The binder covers a mostly helical surface of SitA, the substrate-binding protein of a manganese ABC transporter from Bacilli. Aromatic and aliphatic side chains line this surface, with loops and charged residues along its edges.

Target sequence: MIAKDPKNKEFYTKNLTSYINKLDKLDQEAKQKFSKIPENKKLIVTSEGCFKYFSKAYGVPSAYIWEINTEEEGTPEQTTSLVRKLKEGPTPSALFVESSVDDRPMKTISKETGISIYSKIFTDSIANKGEEGDSYYSMMKWNLDKIAEGLSQ

Starting 74-residue minibinder: GRKEKTISVFDVFWMFLMFMKELFKNDEINPDNLEEIVEEMMEEAVKEAQKDGYSDEQVEEYMEEFMKEFFLAN

Predicted structure:
Amino acid sequence: MIAKDPKNKEFYTKNLTSYINKLDKLDQEAKQKFSKIPENKKLIVTSEGCFKYFSKAYGVPSAYIWEINTEEEGTPEQTTSLVRKLKEGPTPSALFVESSVDDRPMKTISKETGISIYSKIFTDSIANKGEEGDSYYSMMKWNLDKIAEGLSQ
Amino acid sequence: GRKEKTISVFDVFWMFLMFMKELFKNDEINPDNLEEIVEEMMEEAVKEAQKDGYSDEQVEEYMEEFMKEFFLAN
């Protein structure tokens, strides 16, 4: 990808270094925000189970309605099971729905538990060009900000 | 479609950040080691995805898209 003349390598080195510094700052801010969330509220709840590395990075367990790549998404059994889990605890102050997923199963969870859907989050693709979250950096910032805000209520 | 999805873009990005923080702990990025560092990132991301049963191709595609933003967006 970048095995060209030295001028290109210096340019790429500077850009990568600058980008990583921005990410590190974002990561440090997120860690600070998540560390303030009480353990009995520290749970990210989404439709699909695809937050493994996020959970490791911030110490925020995840719960979901269905496994990624399952044949059935949003069955009564899946929703009943998650509702029971949320009533037993941890019980977060917010739910989230992926922008690429039918929100009706999560709306059922919201109704049954009284926990509001705080925001959409981006998991499969960035936002449309010109919208907030239309780059990988801004997607990450959107998700981190919304998750931290929702769980901190 | 969605049945072929094994890992989210958002979650792969955290895998990338985890590896970058570890690499920067011991070494400074410079033009002489840039290519080696990028190769190591790609190898570790694929290796980690393989341990979890995720698609190598999907992780590689996401990492290539991230690299475009890292190197060219500024």

The binder's first helix lies against target Phe51, Tyr53, Phe54, Leu23 and Met140, while its second and third reach the target's N-terminal region. All structures and binding changes here are computed, and none has been confirmed by measurement. Each step mutates the current lead, meaning the best binder so far.

With Phe10→Arg/Phe24→Leu, the binder is predicted to grip the target worse, so the starting design stays the lead. Phe10 sits among target Phe51, Phe54, Met139, Met140 and Asn143, and its backbone hydrogen-bonds to target Thr123. Arginine keeps only the Phe51 and Met140 contacts and bonds to the target's Cys50 backbone instead. Leu24 still touches target Ile20, so a charge in a greasy pocket is the likelier problem.

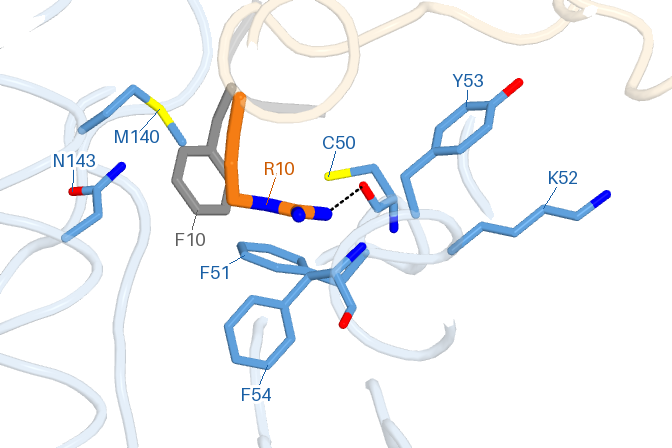
Phe10→Arg near target Phe51, Phe54 and Met140, with the old side chain gray, the new one orange and target residues blue. In every panel, a dashed line is a polar contact in that particular model; some don't hold up in repeat predictions, and the text doesn't count them.

Met15→Leu/Asn74→Gln improves predicted engagement and becomes the current lead. Leucine, in the first helix, rests on target Tyr53 as methionine did. At the binder's tail, Asn74 only grazed the target and glutamine makes no lasting contact. Leucine's lower flexibility may help, but the contacts don't explain the gain.

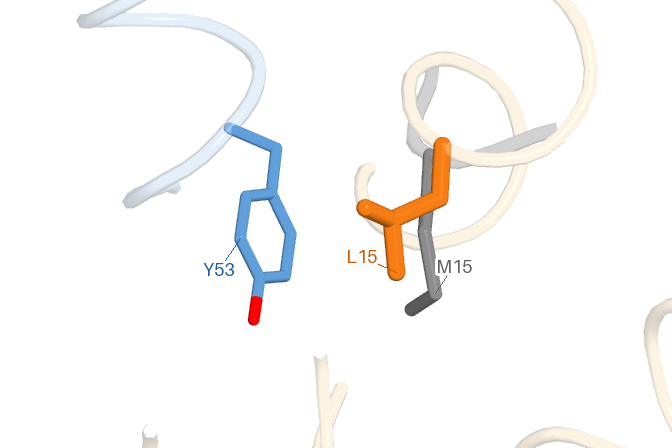
Met15→Leu beside target Tyr53.

The predicted affinity of Leu15→Val/Lys21→Tyr trails the current lead's by a wide margin. Valine still touches target Tyr53, but tyrosine trades Lys21's salt bridges with target Asp24 and Asp27 for packing and a hydrogen bond. Losing a positive charge at this acidic patch plausibly hurts, as might valine's poor fit to helices.

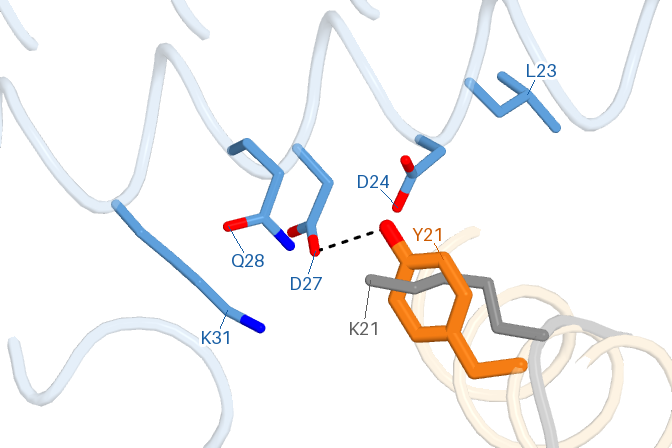
Lys21→Tyr near target Asp24, Asp27 and Lys31.

For Ser8→His/Phe24→Ile, computed affinity stays about level, and the lead is unchanged. In the loop before the first helix, histidine adds target Phe51, Ile68 and Asp124 to serine's Thr123 contact, hydrogen-bonding to Asp124. Isoleucine keeps target Ile20 but loses Thr17. The two effects may cancel, or both may be small.

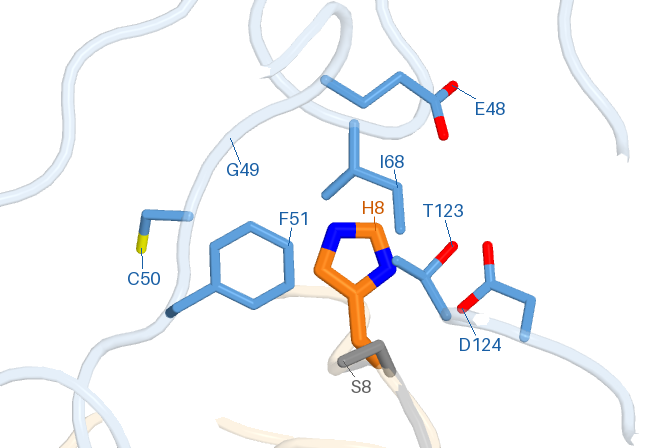
Ser8→His near target Phe51, Ile68, Thr123 and Asp124.

The Asn30→Thr/Phe71→Ser variant is modelled to engage about as strongly as the current lead, and is not kept. Either residue at loop position 30 merely brushes target Thr13. Phe71, in the third helix, covers target Met1, Ile2, Tyr12 and Leu16 and makes a backbone hydrogen bond to Asn15, whereas serine touches only Tyr12. That patch apparently contributes less than its size suggests.

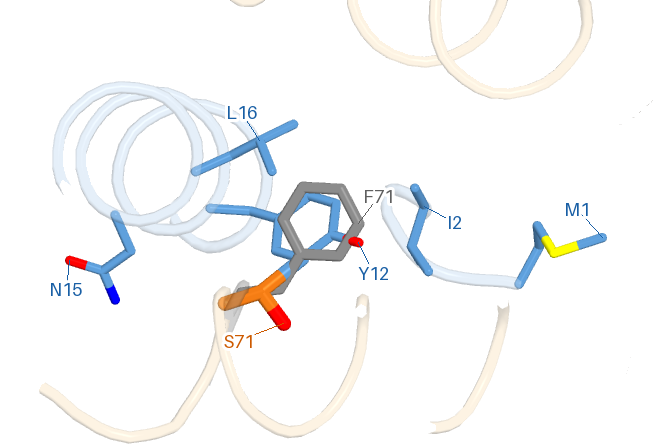
Phe71→Ser near target Met1, Ile2, Tyr12 and Leu16.

With Phe10→Trp/Phe16→Tyr, the predicted grip weakens. Tryptophan keeps phenylalanine's contacts and also reaches target Leu144, while Tyr16 gives up packing against target Ile20 and only skims Leu16. The larger ring may crowd the pocket, or the lost Ile20 contact may be responsible.

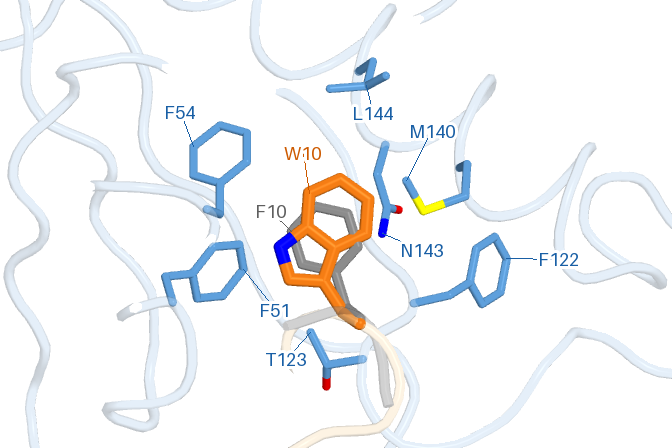
Phe10→Trp among target Phe51, Phe54, Met140 and Leu144.

Ile29→Thr/Glu69→Tyr reduces predicted engagement. Loop position 29 hardly touches the target before or after. Glu69, in the third helix, hydrogen-bonds to the backbone of target Tyr136 and Tyr137. Tyrosine lies against target Tyr19, Ser135 and Tyr136 but loses those bonds. A carboxylate suits exposed backbone NH groups, and ring packing seems a poor substitute.

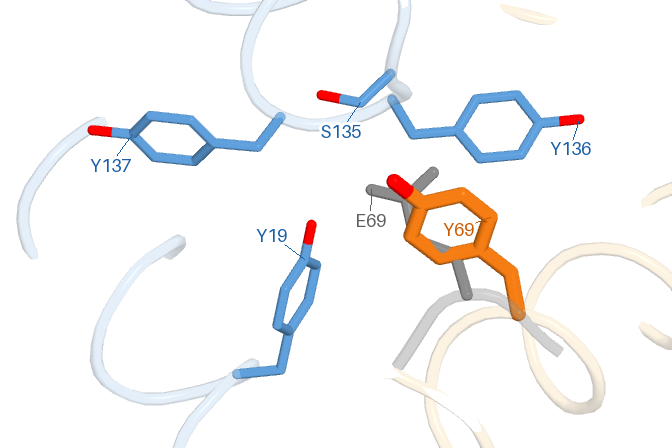
Glu69→Tyr near target Tyr19, Tyr136 and Tyr137.

The affinity expected from Leu17→Glu/Glu69→Pro falls short of the current lead's. Leu17 rests on target Leu23 and Asp27, and glutamate keeps the Leu23 contact but puts a negative charge beside the aspartate. Proline loses all of Glu69's steady contacts and may distort the third helix. Either could account for the drop.

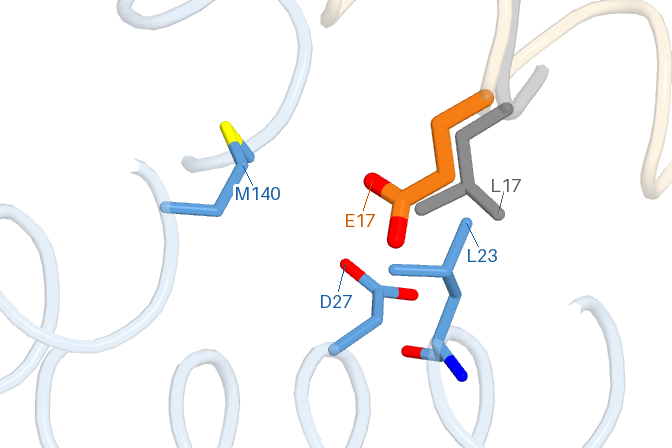
Leu17→Glu beside target Leu23 and Asp27.

For Val9→Gln/Phe10→Tyr, computed affinity is diminished. Both positions keep their backbone bonds to target Thr123. Glutamine gains a backbone hydrogen bond with target Asp124 but loses valine's packing against Asp124, Tyr136 and Met139, and tyrosine loses target Phe54. Polar groups appear to be a poor match for this largely nonpolar spot.

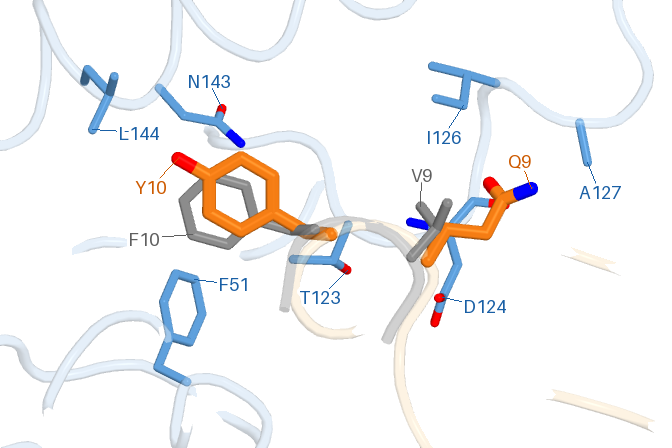
Val9→Gln/Phe10→Tyr near target Phe51, Thr123, Asp124 and Asn143.

The Val9→Asn/Pro31→Asp variant is predicted to engage less strongly than the current lead. Asparagine holds on to target Thr123 and Asp124 but, like glutamine, loses Tyr136 and Met139. In the loop before the second helix, aspartate replaces proline's packing on target Lys9 and Thr13 with a hydrogen bond to Thr13, and remains beside the acidic Glu10. Both mutations give up nonpolar contact, which may be the cost.

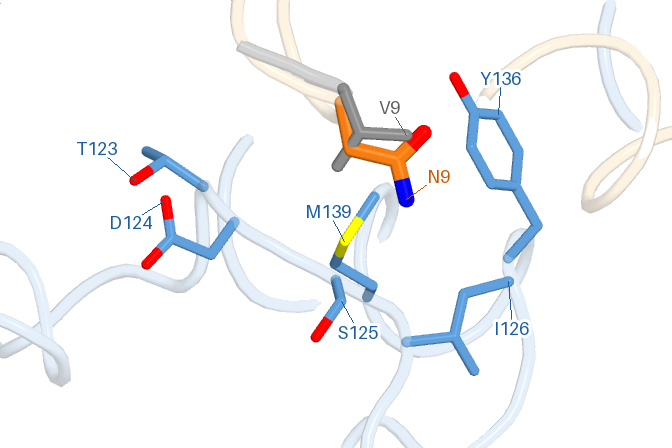
Val9→Asn near target Asp124, Tyr136 and Met139.

With Ser8→Gly/Val9→Met, the modelled grip is about the same, so the lead stands. Glycine only grazes target Thr123, where serine packed. Methionine keeps all of valine's contacts and extends to target Ser125 and Ile126. Position 9 seems to accept a longer side chain if it is hydrophobic.

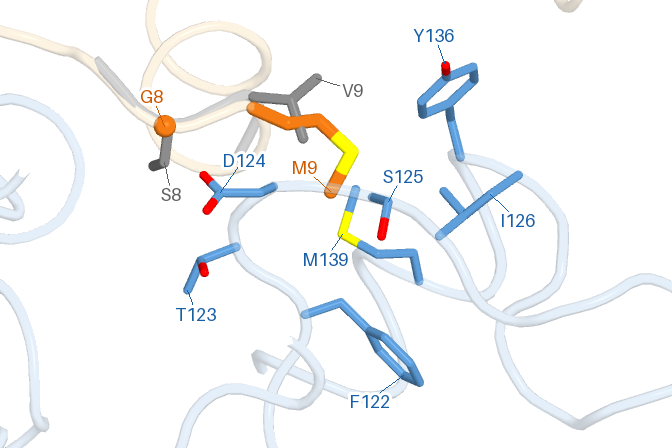
Ser8→Gly/Val9→Met near target Thr123, Ile126, Tyr136 and Met139.

Asp11→Lys/Leu72→His sharply reduces predicted engagement. Asp11 hydrogen-bonds to the backbone of target Lys52, Tyr53 and Phe54, as an aspartate often does when capping the start of a helix. Lysine cannot accept those bonds and just leans on target Cys50 and Tyr53. Position 72, near the binder's tail, makes only glancing contact either way, so the lost cap is the probable cause.

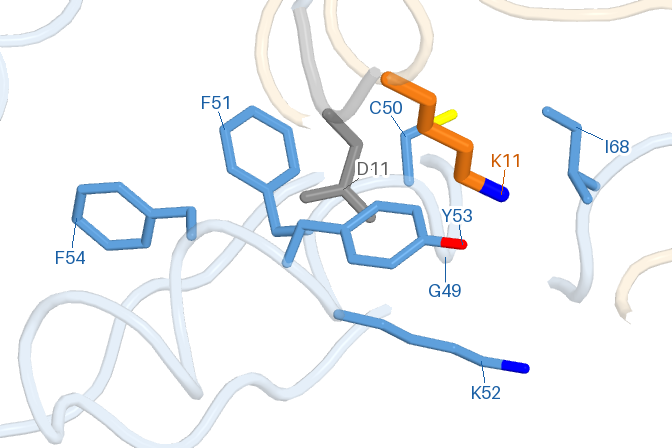
Asp11→Lys near target Lys52, Tyr53 and Phe54.

The predicted affinity of Val9→Thr/Phe66→Ile is below the current lead's. Threonine is shaped like valine and keeps the Thr123 backbone bond and Tyr136 contact on the target, but loses Asp124 and Met139. Ile66, in the third helix, touches target Tyr136 as phenylalanine did. This fits a nonpolar preference at position 9, though the smaller residue at 66 may contribute.

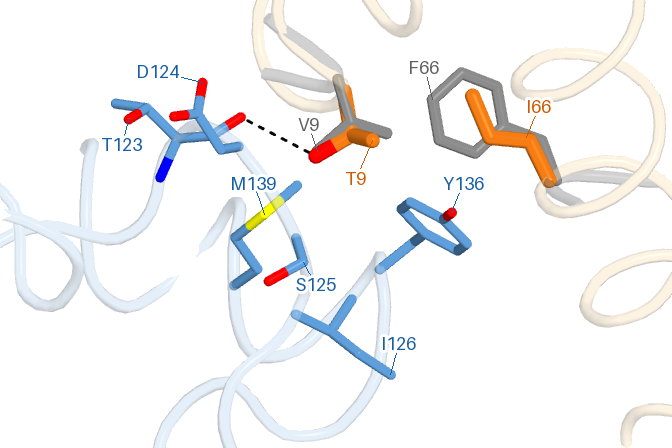
Val9→Thr/Phe66→Ile, with target Asp124, Tyr136 and Met139.

For Met20→Leu/Phe71→Leu, computed affinity improves, making this the current lead. Leu20, in the first helix, keeps target Ile20 but loses Leu16. Leu71 retains all of phenylalanine's contacts, and binder Glu35 and Leu72 now reach target Ala3 and Met1 respectively. The binder may settle more snugly against the target's N-terminus, but neither mutation can be credited alone.

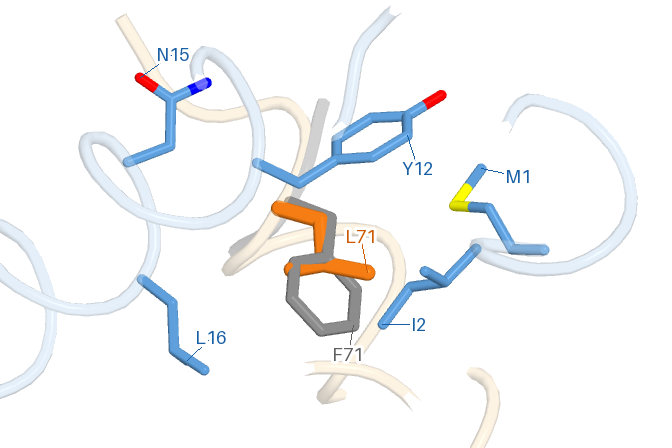
Phe71→Leu near target Met1, Ile2, Tyr12 and Leu16.

The Phe24→Asn/Val38→Trp variant is modelled to engage far less strongly than the current lead. Phe24 now spans target Leu16, Thr17 and Ile20, whereas asparagine reaches only Ile20. Tryptophan, in the second helix, touches target Ile2 just as valine did. Polarity on a hydrophobic ridge and excess bulk at 38 are both plausible causes.

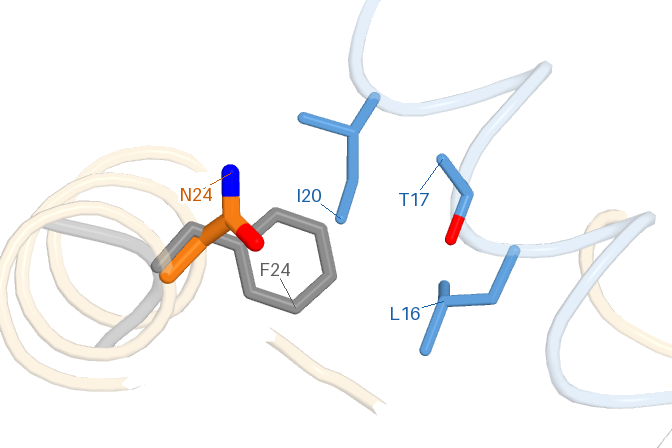
Phe24→Asn near target Leu16, Thr17 and Ile20.

With Phe24→Tyr/Leu72→Val, the predicted grip is much worse. Tyrosine also keeps only target Ile20, and valine loses Leu72's contact with target Met1. Isoleucine at 24 was tolerated earlier with that same lone contact, so the hydroxyl or the change at 72 may matter more than the lost packing at 24.

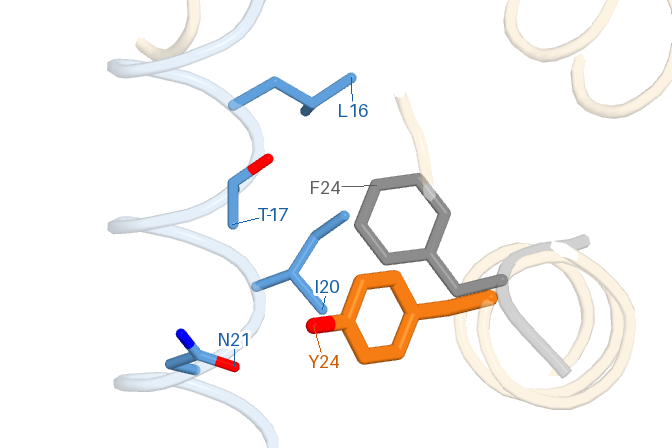
Phe24→Tyr near target Leu16, Thr17 and Ile20.

The best design overall carries Met15→Leu/Met20→Leu/Phe71→Leu/Asn74→Gln. It is predicted to bind far better than the start, and its modelled interface is a confident one.

Final sequence: GRKEKTISVFDVFWLFLMFLKELFKNDEINPDNLEEIVEEMMEEAVKEAQKDGYSDEQVEEYMEEFMKEFLLAQ

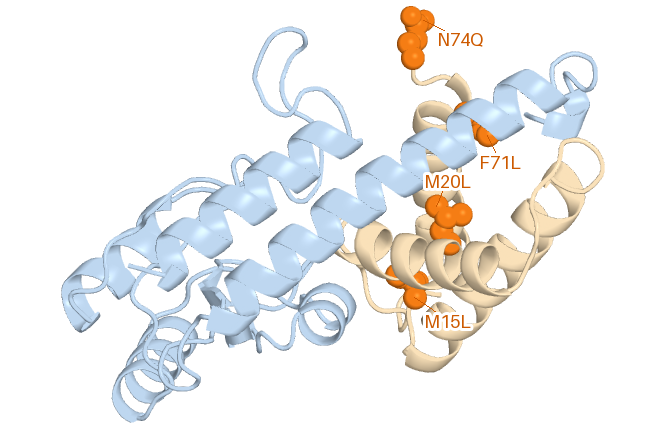
The whole final complex, with the target pale blue, the binder pale orange and side chains that differ from the start as orange spheres.

Since every step changed two residues, the lessons for single positions are inferences. The predictions favor a hydrophobic first helix: valine or methionine at binder position 9, phenylalanine at 10 against target Phe51, Phe54 and Met140, leucine at 17, and a nonpolar residue at 24 over target Ile20. Binder Trp14, never varied, lies among target Phe54, Tyr58 and Leu144. Leucines at 15, 20 and 71 feature in the improved designs, while position 8 looks permissive.

The predictions also favor three charged anchors on the binder: Asp11 on the target's Lys52–Phe54 backbone, Glu69 on its Tyr136–Tyr137 backbone, and Lys21 beside its Asp24 and Asp27. They argue against removing these anchors, putting polar side chains at 9, 10 or 24, placing an acid next to target Asp27, or adding tryptophan's bulk at 10 or 38.